Client: Which surface of the target does this binder cover? The target is a DUF4326 domain-containing protein from Actinomycetes, and the design is a 64-residue minibinder.

Target sequence: MNEPAPPERPTTVVNLKGHRDDPDYDDVVYVGRPMHRGGWHLEGSPLANPFRPGPDGSREEIVEKYRDWLLARPELLELLPGLRGRRLGCWCLPLPCHAQVIAELADAGPPTGTEPGPE

Starting binder: NPRNERFLKTEEGRRYFEIFLEDVEVFELLAARELGLSEKEIDSLFEFFEDKAIELGVDFNGPQ

Predicted structure:
């Protein structure tokens, strides 16, 4: 039995399909654009992807554009520490997805991890 | 909804189902612009296509 808290776990991405009414997904942090169709009630995230496949490139190019866009937005980067170790909700997996960039950057240790660290 | 079932049996309906599976936002745009569907009609067709995808065991891609 793991009496002590487990080691810090990675930030992960889950696909929301099939889980609209699943209470196990109530703690998932949605990171997409608004979804209010088909019985979904998801408000859009400030971390939603502003780029679109096609006009803005391939899915791989979109993910890289999203990375550059997010890195240029310190007010958004400040949200990432609160996401560490949580499940981020998207619709894209297994296809490349902006949520994977968010999870990667959250785990990379944003600037707060290199600043003075009072305990 | 019988209208949605009839639509899916057409070539155009099958095309739109494929579009829905690939990108639901493109589906919504084209349903409004090219088919002239109202918001309620798009919501109805969306729900029908989502249910059909589940029935067939195929995935669709929601808004990023």
């Amino acid at each position: 039995m793991n009496e002590p808290a487990p080691p810090e776990r990675p930030t992960t991405v889950v696909n929301l399909k099939g889980h609209r009414d699943d209470p196990d997904y109530d703690d998932v942090v949605y990171v997409g654009r608004p979804m209010h169709r088909g019985g979904w009630h998801l408000e859009g995230s400030p971390l939603a992807n502003p780029f679109r496949p096609g006009p803005d490139g391939s899915r791989e190019e979109i993910v890289e554009k999203y990375r550059d866009w997010l890195l240029a937005r310190p007010e958004l980067l400040e949200l990432l520490p609160g996401l560490r170790g949580r499940r981020l909700g998207c619709w894209c997996l297994p296809l490349p997805c902006h949520a994977q960039v968010i999870a990667e950057l959250a785990d990379a240790g944003p600037p707060t991890g290199t600043e003075p660290g009072p305990e | 909804n019988p209208r949605n079932e009839r639509f899916l049996k057409t070539e155009e309906g099958r095309r739109y189902f494929e579009i829905f599976l690939e990108d639901v936002e493109v589906f919504e745009l084209l349903a409004a612009r090219e088919l002239g569907l109202s918001e309620k009609e798009i919501d109805s067709l969306f729900e029908f296509f989502e249910d059909k995808a589940i029935e067939l065991g195929v995935d669709f891609n929601g808004p990023q």

Consultant: It covers a surface made mostly of loops, with both charged and nonpolar side chains. Every structure and outcome here comes from computer predictions assessed at the interface, and none is measured.

Client: How does p.Gln64Phe do, at the binder's C-terminus?

Consultant: It ranks worse than the start. Gln64 makes backbone hydrogen bonds with the target's Arg33, Asn49 and His98, adds a side-chain bond to Asn49 and rests against Cys92. Phenylalanine lacks the side-chain amide, which may matter, but the model cannot place this mutant reliably.

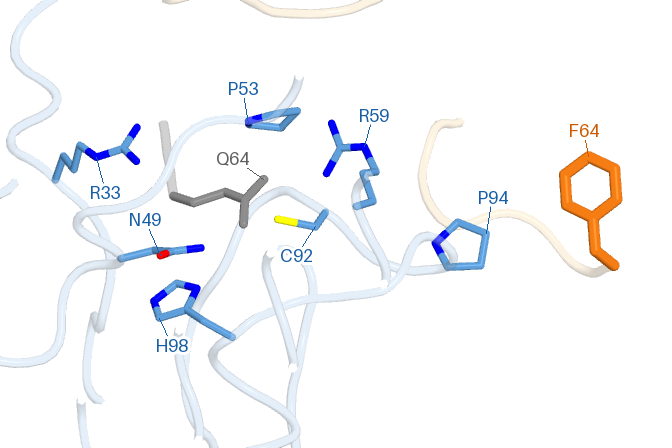
The p.Gln64Phe mutant laid onto the earlier pose, with the old side chain gray, the new one orange, and target residues including Arg33, Asn49 and His98 blue. These views use one predicted model apiece and draw its polar contacts as dashes; the description keeps to bonds found in a majority of the models.

Client: And with a neighboring swap, p.Asn61Tyr + p.Gln64Phe?

Consultant: Predicted binding is again weaker than for the start. Asn61, in the same binder loop, only grazes the target's Arg59. The mutant's pose is uncertain, so all we learn about tyrosine is that it fails to rescue Phe64.

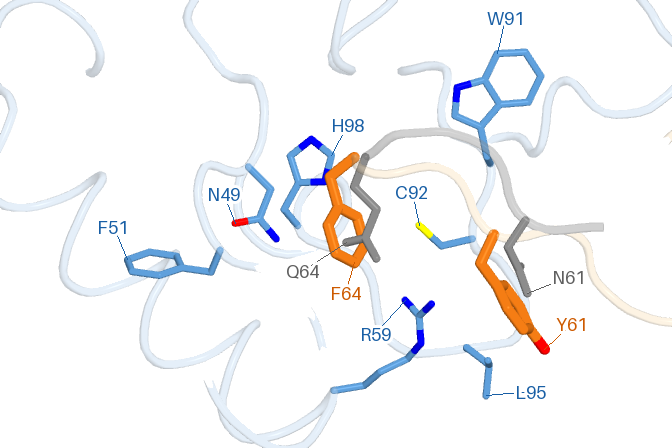
The p.Asn61Tyr + p.Gln64Phe swaps, with target residues including Asn49, Arg59 and Trp91.

Client: What about p.Val24Leu + p.Gln64Asn?

Consultant: This is a poorer predicted binder. Val24, in the binder's third helix, lightly brushes the target's Met35. Leucine adds bulk there, while asparagine holds the amide at 64 on a shorter arm. With no dependable pose, either could be responsible.

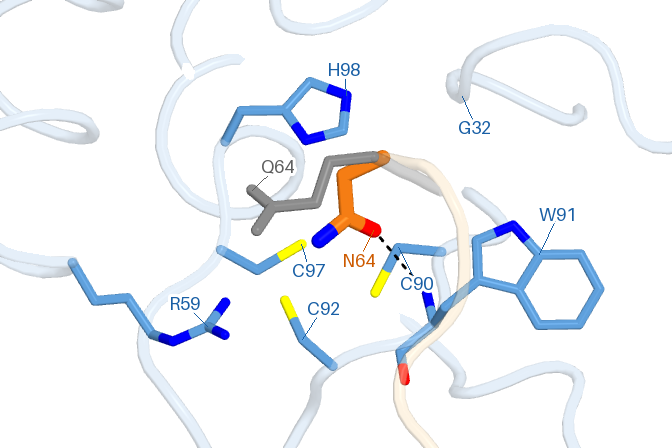
The p.Gln64Asn swap, with target residues including Trp91, Cys92 and His98.

Client: What does p.Glu25Asp do in the third helix?

Consultant: Its predicted effect is negative. Glu25 lies against the target's Arg33 and forms a salt bridge with it. Aspartate keeps the charge but is a carbon shorter, so reach may matter, though its contacts are unresolved.

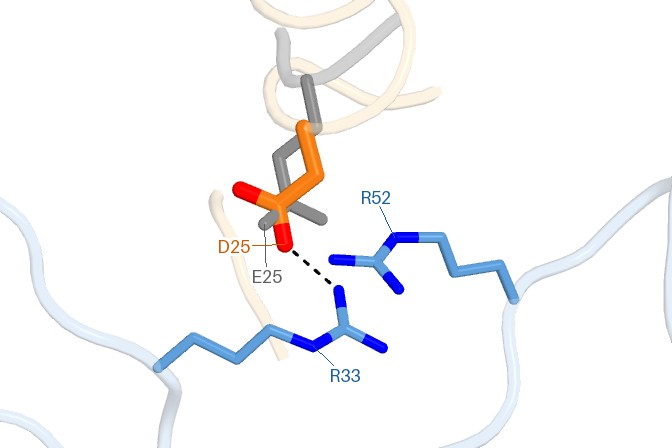
The p.Glu25Asp swap beside the target's Arg33 and Arg52.

Client: And p.Glu39Arg, in the fourth helix?

Consultant: By the model, it is less likely to bind. Glu39 holds the target's Arg37 through a salt bridge and a backbone hydrogen bond. No trustworthy pose emerges, but repulsion between the arginines is a plausible cause.

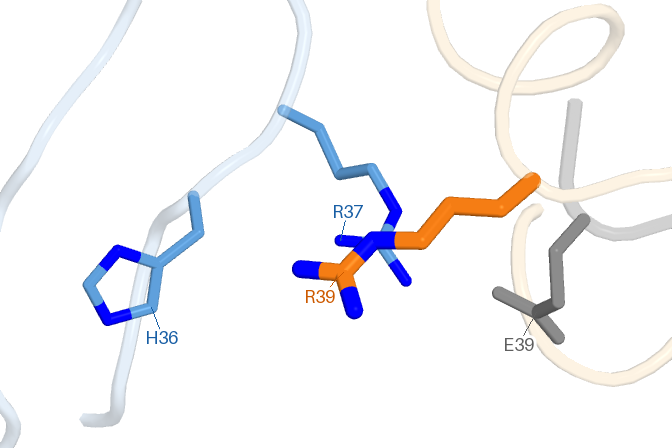
The p.Glu39Arg swap with the target's His36 and Arg37.

Client: How does p.Phe60Met fare in the terminal loop?

Consultant: It ranks worse, so the start remains the incumbent, the best design so far. Phe60 leans on the target's Lys17 and makes a backbone hydrogen bond to it. Flexible methionine may support lysine's hydrocarbon stem less well than a flat ring, although this mutant's placement is unclear.

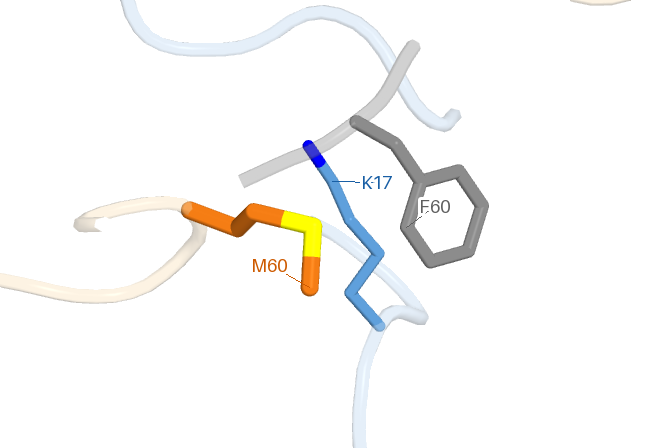
The p.Phe60Met mutant laid onto the earlier pose, with the target's Lys17.

Client: And p.Phe60Trp?

Consultant: Predicted binding is stronger, and this mutant becomes the incumbent. Trp60 keeps the packing and backbone bond with the target's Lys17 and also reaches the target's Trp91. Taken with methionine, that suggests a broad aromatic face suits this site.

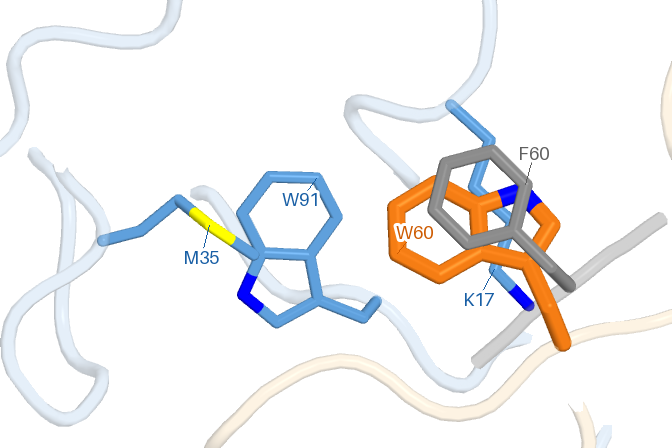
The p.Phe60Trp swap among the target's Lys17, Met35 and Trp91.

Client: With Trp60 in place, what comes of p.Glu47Arg?

Consultant: It ranks better and is carried forward. Glu47, in the fourth helix, simply rests on the target's Gly38. Arginine keeps that contact, lies against the target's Arg20 and forms a salt bridge with neighboring Asp21. The new interactions apparently outweigh the cost of bringing like charges close together.

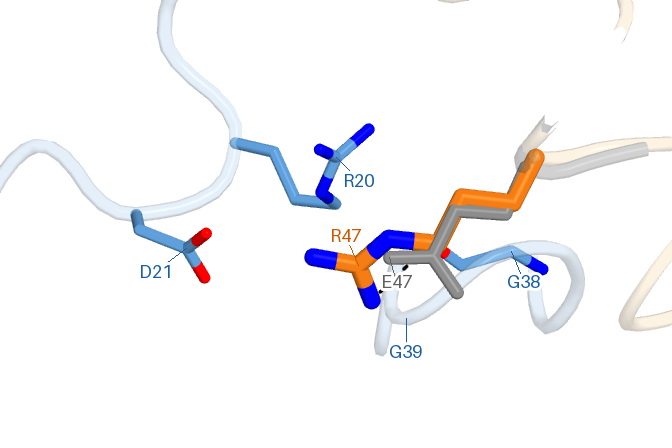
The p.Glu47Arg swap with the target's Arg20, Asp21, Gly38 and Gly39.

Client: What about adding p.Glu28Asp + p.Phe46Tyr?

Consultant: The pair gives a better predicted binder, and both join the incumbent. In the third helix, Asp28 keeps glutamate's packing and salt bridge with the target's Arg37. In the fourth, Tyr46 sits against the target's Met35 and Arg37, as phenylalanine does. Elsewhere, binder Glu50 loses its packing against target Trp40, and binder Trp60 against target Trp91. These contacts don't explain the gain, and neither swap can take the credit alone.

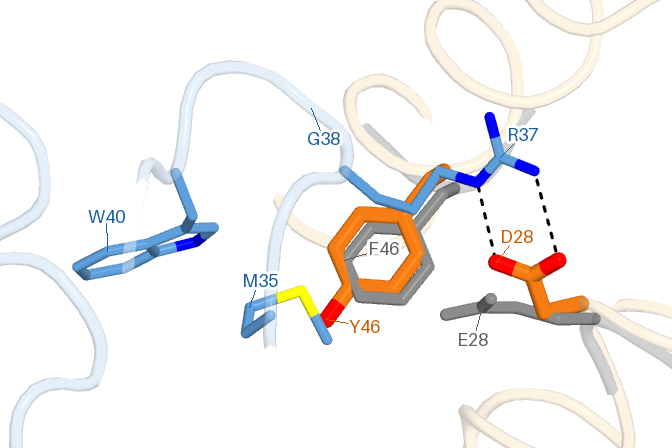
The p.Glu28Asp + p.Phe46Tyr swaps with the target's Met35, Arg37, Gly38 and Trp40.

Client: And p.Asn1Gln, at the N-terminus?

Consultant: It ranks about the same, so the incumbent keeps Asn1. Neither amide makes lasting contact with the target, which fits a neutral result.

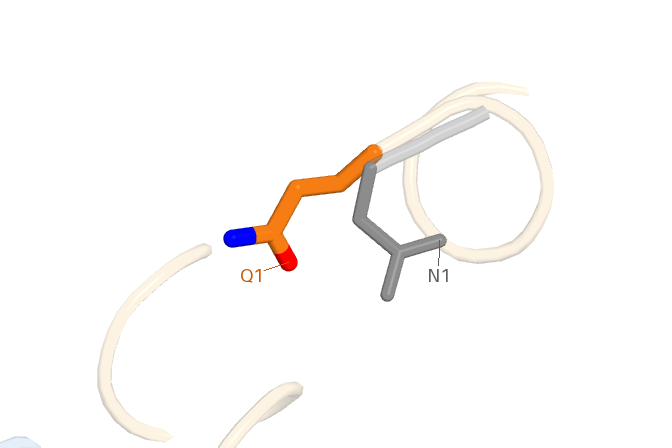
The p.Asn1Gln swap, with no target residue near enough to draw.

Client: How does p.Tyr46Glu compare?

Consultant: Predicted binding is far weaker. The swap removes the ring that covers the target's Met35 and Arg37, and the model finds no convincing pose. An acid might seem a natural partner for arginine, but this position probably needs a broad packing surface.

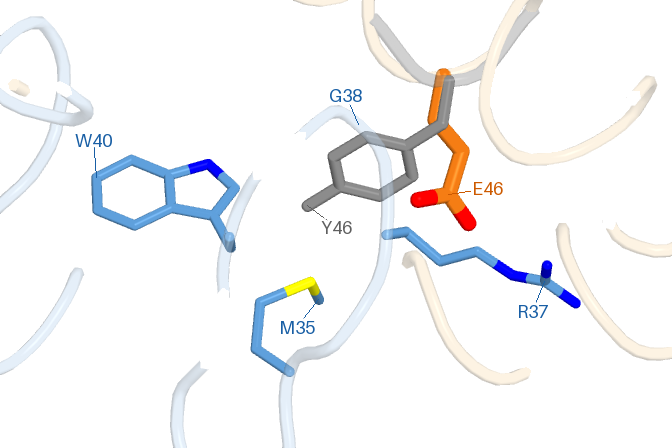
The p.Tyr46Glu mutant laid onto the earlier pose, with the target's Met35, Arg37, Gly38 and Trp40.

Client: What happens with p.Ile54Ser, later in that helix?

Consultant: It ranks far worse. Ile54 only skims the target's Gly18, and serine has no steady partner. Yet the binder shifts, losing the backbone bond from its Glu39 to target Arg37 and the salt bridge from its Arg47 to target Asp21. Isoleucine may support the binder's own structure, since so light a contact hardly explains the drop.

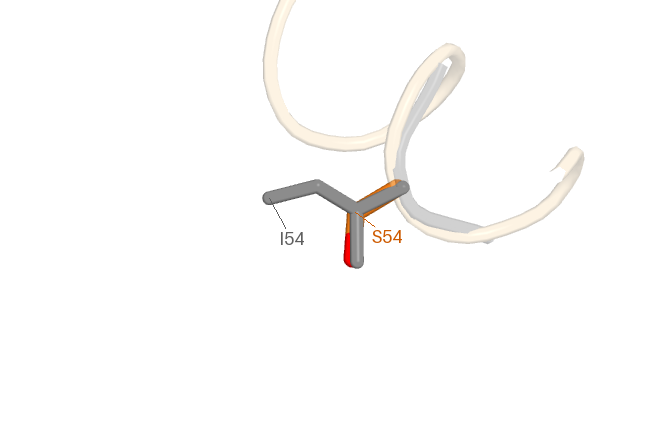
The p.Ile54Ser swap, with the old binder laid onto the new pose and no target residue close enough to draw.

Client: And p.Glu39Tyr?

Consultant: The predicted effect is strongly negative. Tyrosine keeps the backbone bond to the target's Arg37 and lies against it, but gives up the salt bridge. Binder Gln64 also loses its side-chain bond to target Asn49. Since arginine also fares poorly at 39, the negative charge seems important.

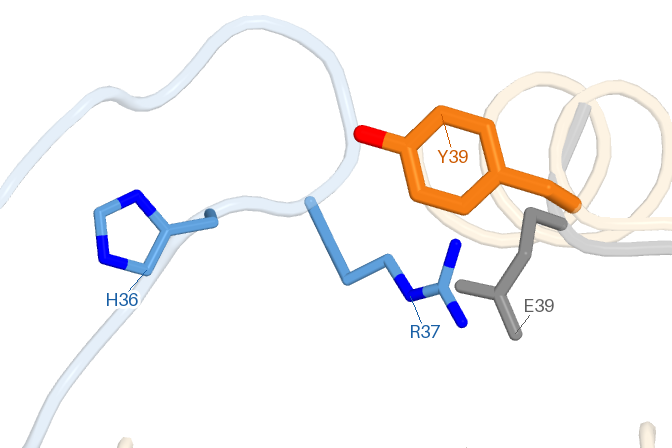
The p.Glu39Tyr swap beside the target's His36 and Arg37.

Client: What about p.Ile42Asp, a helical turn along?

Consultant: It is a much poorer predicted binder. Aspartate trades isoleucine's packing against the target's Arg37 for a salt bridge, while binder Glu39 loses its own bridge and backbone bond to that arginine. Binder Glu50 and Trp60 regain packing on target Trp40 and Trp91, without making up the difference. The added acid may compete with Glu39 where a nonpolar residue complements it.

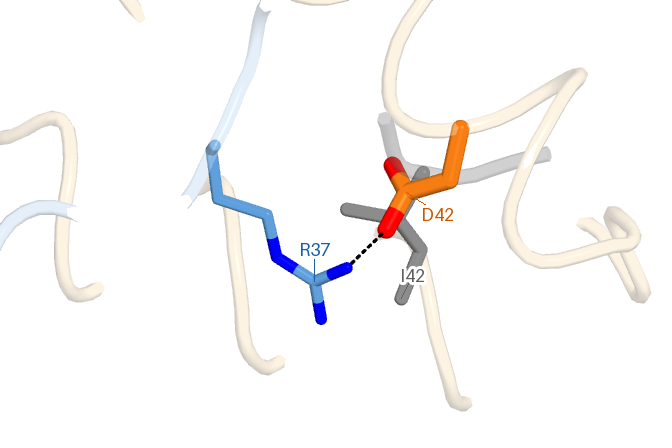
The p.Ile42Asp swap with the target's Arg37.

Client: How does p.Gln64Phe behave on the current incumbent?

Consultant: It ranks far worse, this time with a pose to read. Phe64 keeps backbone bonding to the target's Arg33 and nestles against its Pro53, Arg59 and Cys92, but the bonds to Asn49 and His98 disappear. Binder Pro63 also loses its backbone bonds to target Tyr30 and Trp91. Extra packing seems a poor substitute for this polar network.

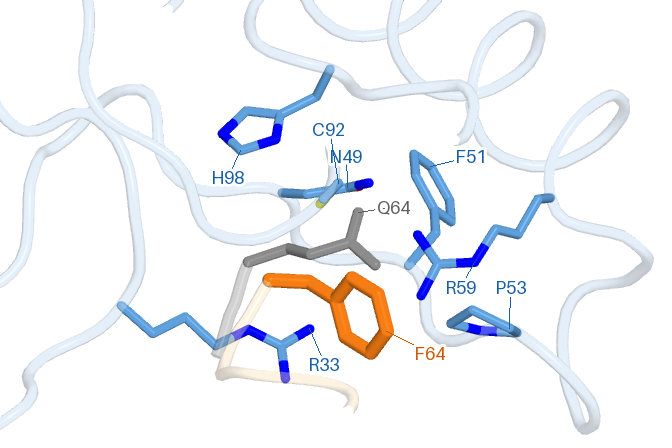
The p.Gln64Phe swap, with target residues including Arg33, Asn49, Pro53, Arg59 and Cys92.

Client: And p.Tyr46Phe + p.Arg47Lys?

Consultant: The model makes this mutant far less likely to bind. Phe46 still covers the target's Met35 and Arg37 and adds Gly38 and Trp40. Lys47 touches only target Gly38, leaving Arg20 and Asp21. The pose shifts and new contacts form at binder residues 22 to 24, but salt bridges break from binder Glu25 to target Arg52 and from binder Asp51 to target Arg20. Trp60's backbone bond to target Lys17 goes too. Lysine may poorly mimic arginine's longer, flat-ended side chain, but the swaps' effects can't be separated.

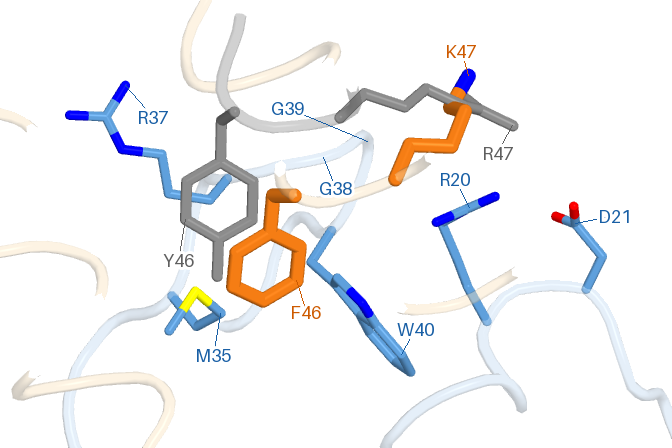
The p.Tyr46Phe + p.Arg47Lys swaps, with target residues including Arg20, Asp21, Met35 and Arg37.

Client: What does p.Asp59Gln do in the terminal loop?

Consultant: It weakens predicted binding sharply. Asp59 forms a salt bridge with the target's Lys17, whereas neutral glutamine finds no stable contact. The binder moves, and its Glu25, Arg47 and Asn61 lose their polar links to target Arg52, Asp21 and Arg59, respectively. That charge pair may help set the whole pose.

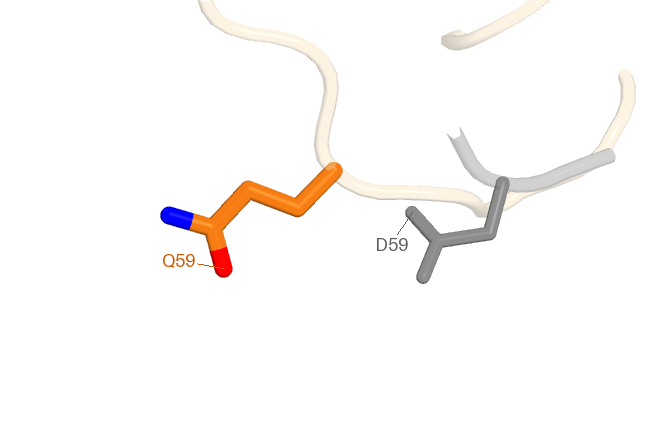
The p.Asp59Gln swap, with the old binder laid onto the new pose and no target residue within drawing range.

Client: And p.Tyr46Glu + p.Trp60Leu?

Consultant: That ranks far worse. It removes the rings facing the target's Met35, Arg37 and Lys17, and no reliable pose remains. Glu46 alone already causes a large predicted loss, so leucine's share is unknown.

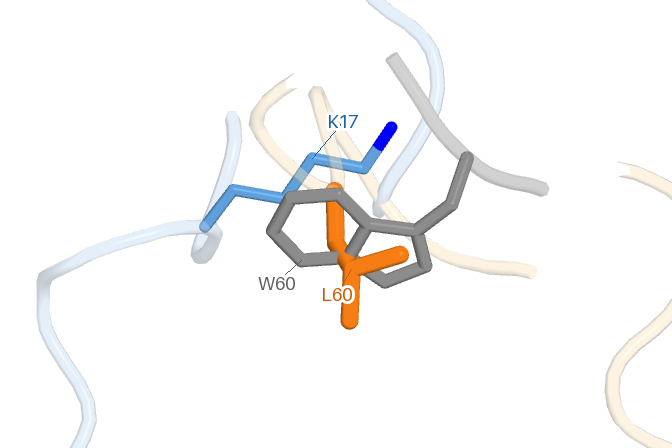
The p.Trp60Leu swap, with the mutant laid onto the earlier pose beside the target's Lys17.

Client: Which design is best overall?

Consultant: The one carrying p.Glu28Asp + p.Phe46Tyr + p.Glu47Arg + p.Phe60Trp. It ranks far better than the start, and its interface is predicted with confidence.

Its sequence: NPRNERFLKTEEGRRYFEIFLEDVEVFDLLAARELGLSEKEIDSLYRFFEDKAIELGVDWNGPQ

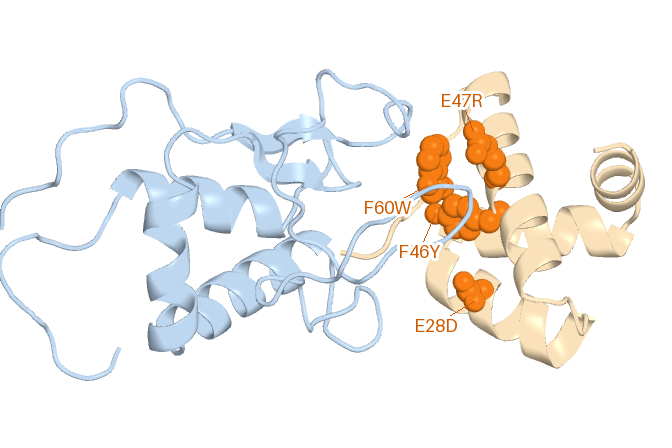
The whole final complex, with the target pale blue, the binder pale orange and the side chains that differ from the start as orange spheres.

Client: So what does this target want from a binder?

Consultant: The predictions favor well-placed acids facing its basic residues, backed by nonpolar packing. Around the target's Arg37, that means binder Asp28, Glu39 and Asp43, with hydrophobic Ile42 and an aromatic ring at 46, tyrosine in the best design. Binder Glu25 reaches target Arg33 and Arg52, binder Glu50 and Asp51 meet target Arg20, and binder Asp59 pairs with target Lys17. Position 47 instead favors arginine, which reaches the target's Asp21.

In the binder's terminal loop, they favor tryptophan at 60 against the target's Lys17, with Pro63 and Gln64 keeping their hydrogen bonds. They disfavor removing the acid at 39 or 59, shortening it at 25, putting one at 42 or 46, and placing methionine at 60 or phenylalanine at 64. They also favor keeping the binder's Ile54, despite how little of the target it touches.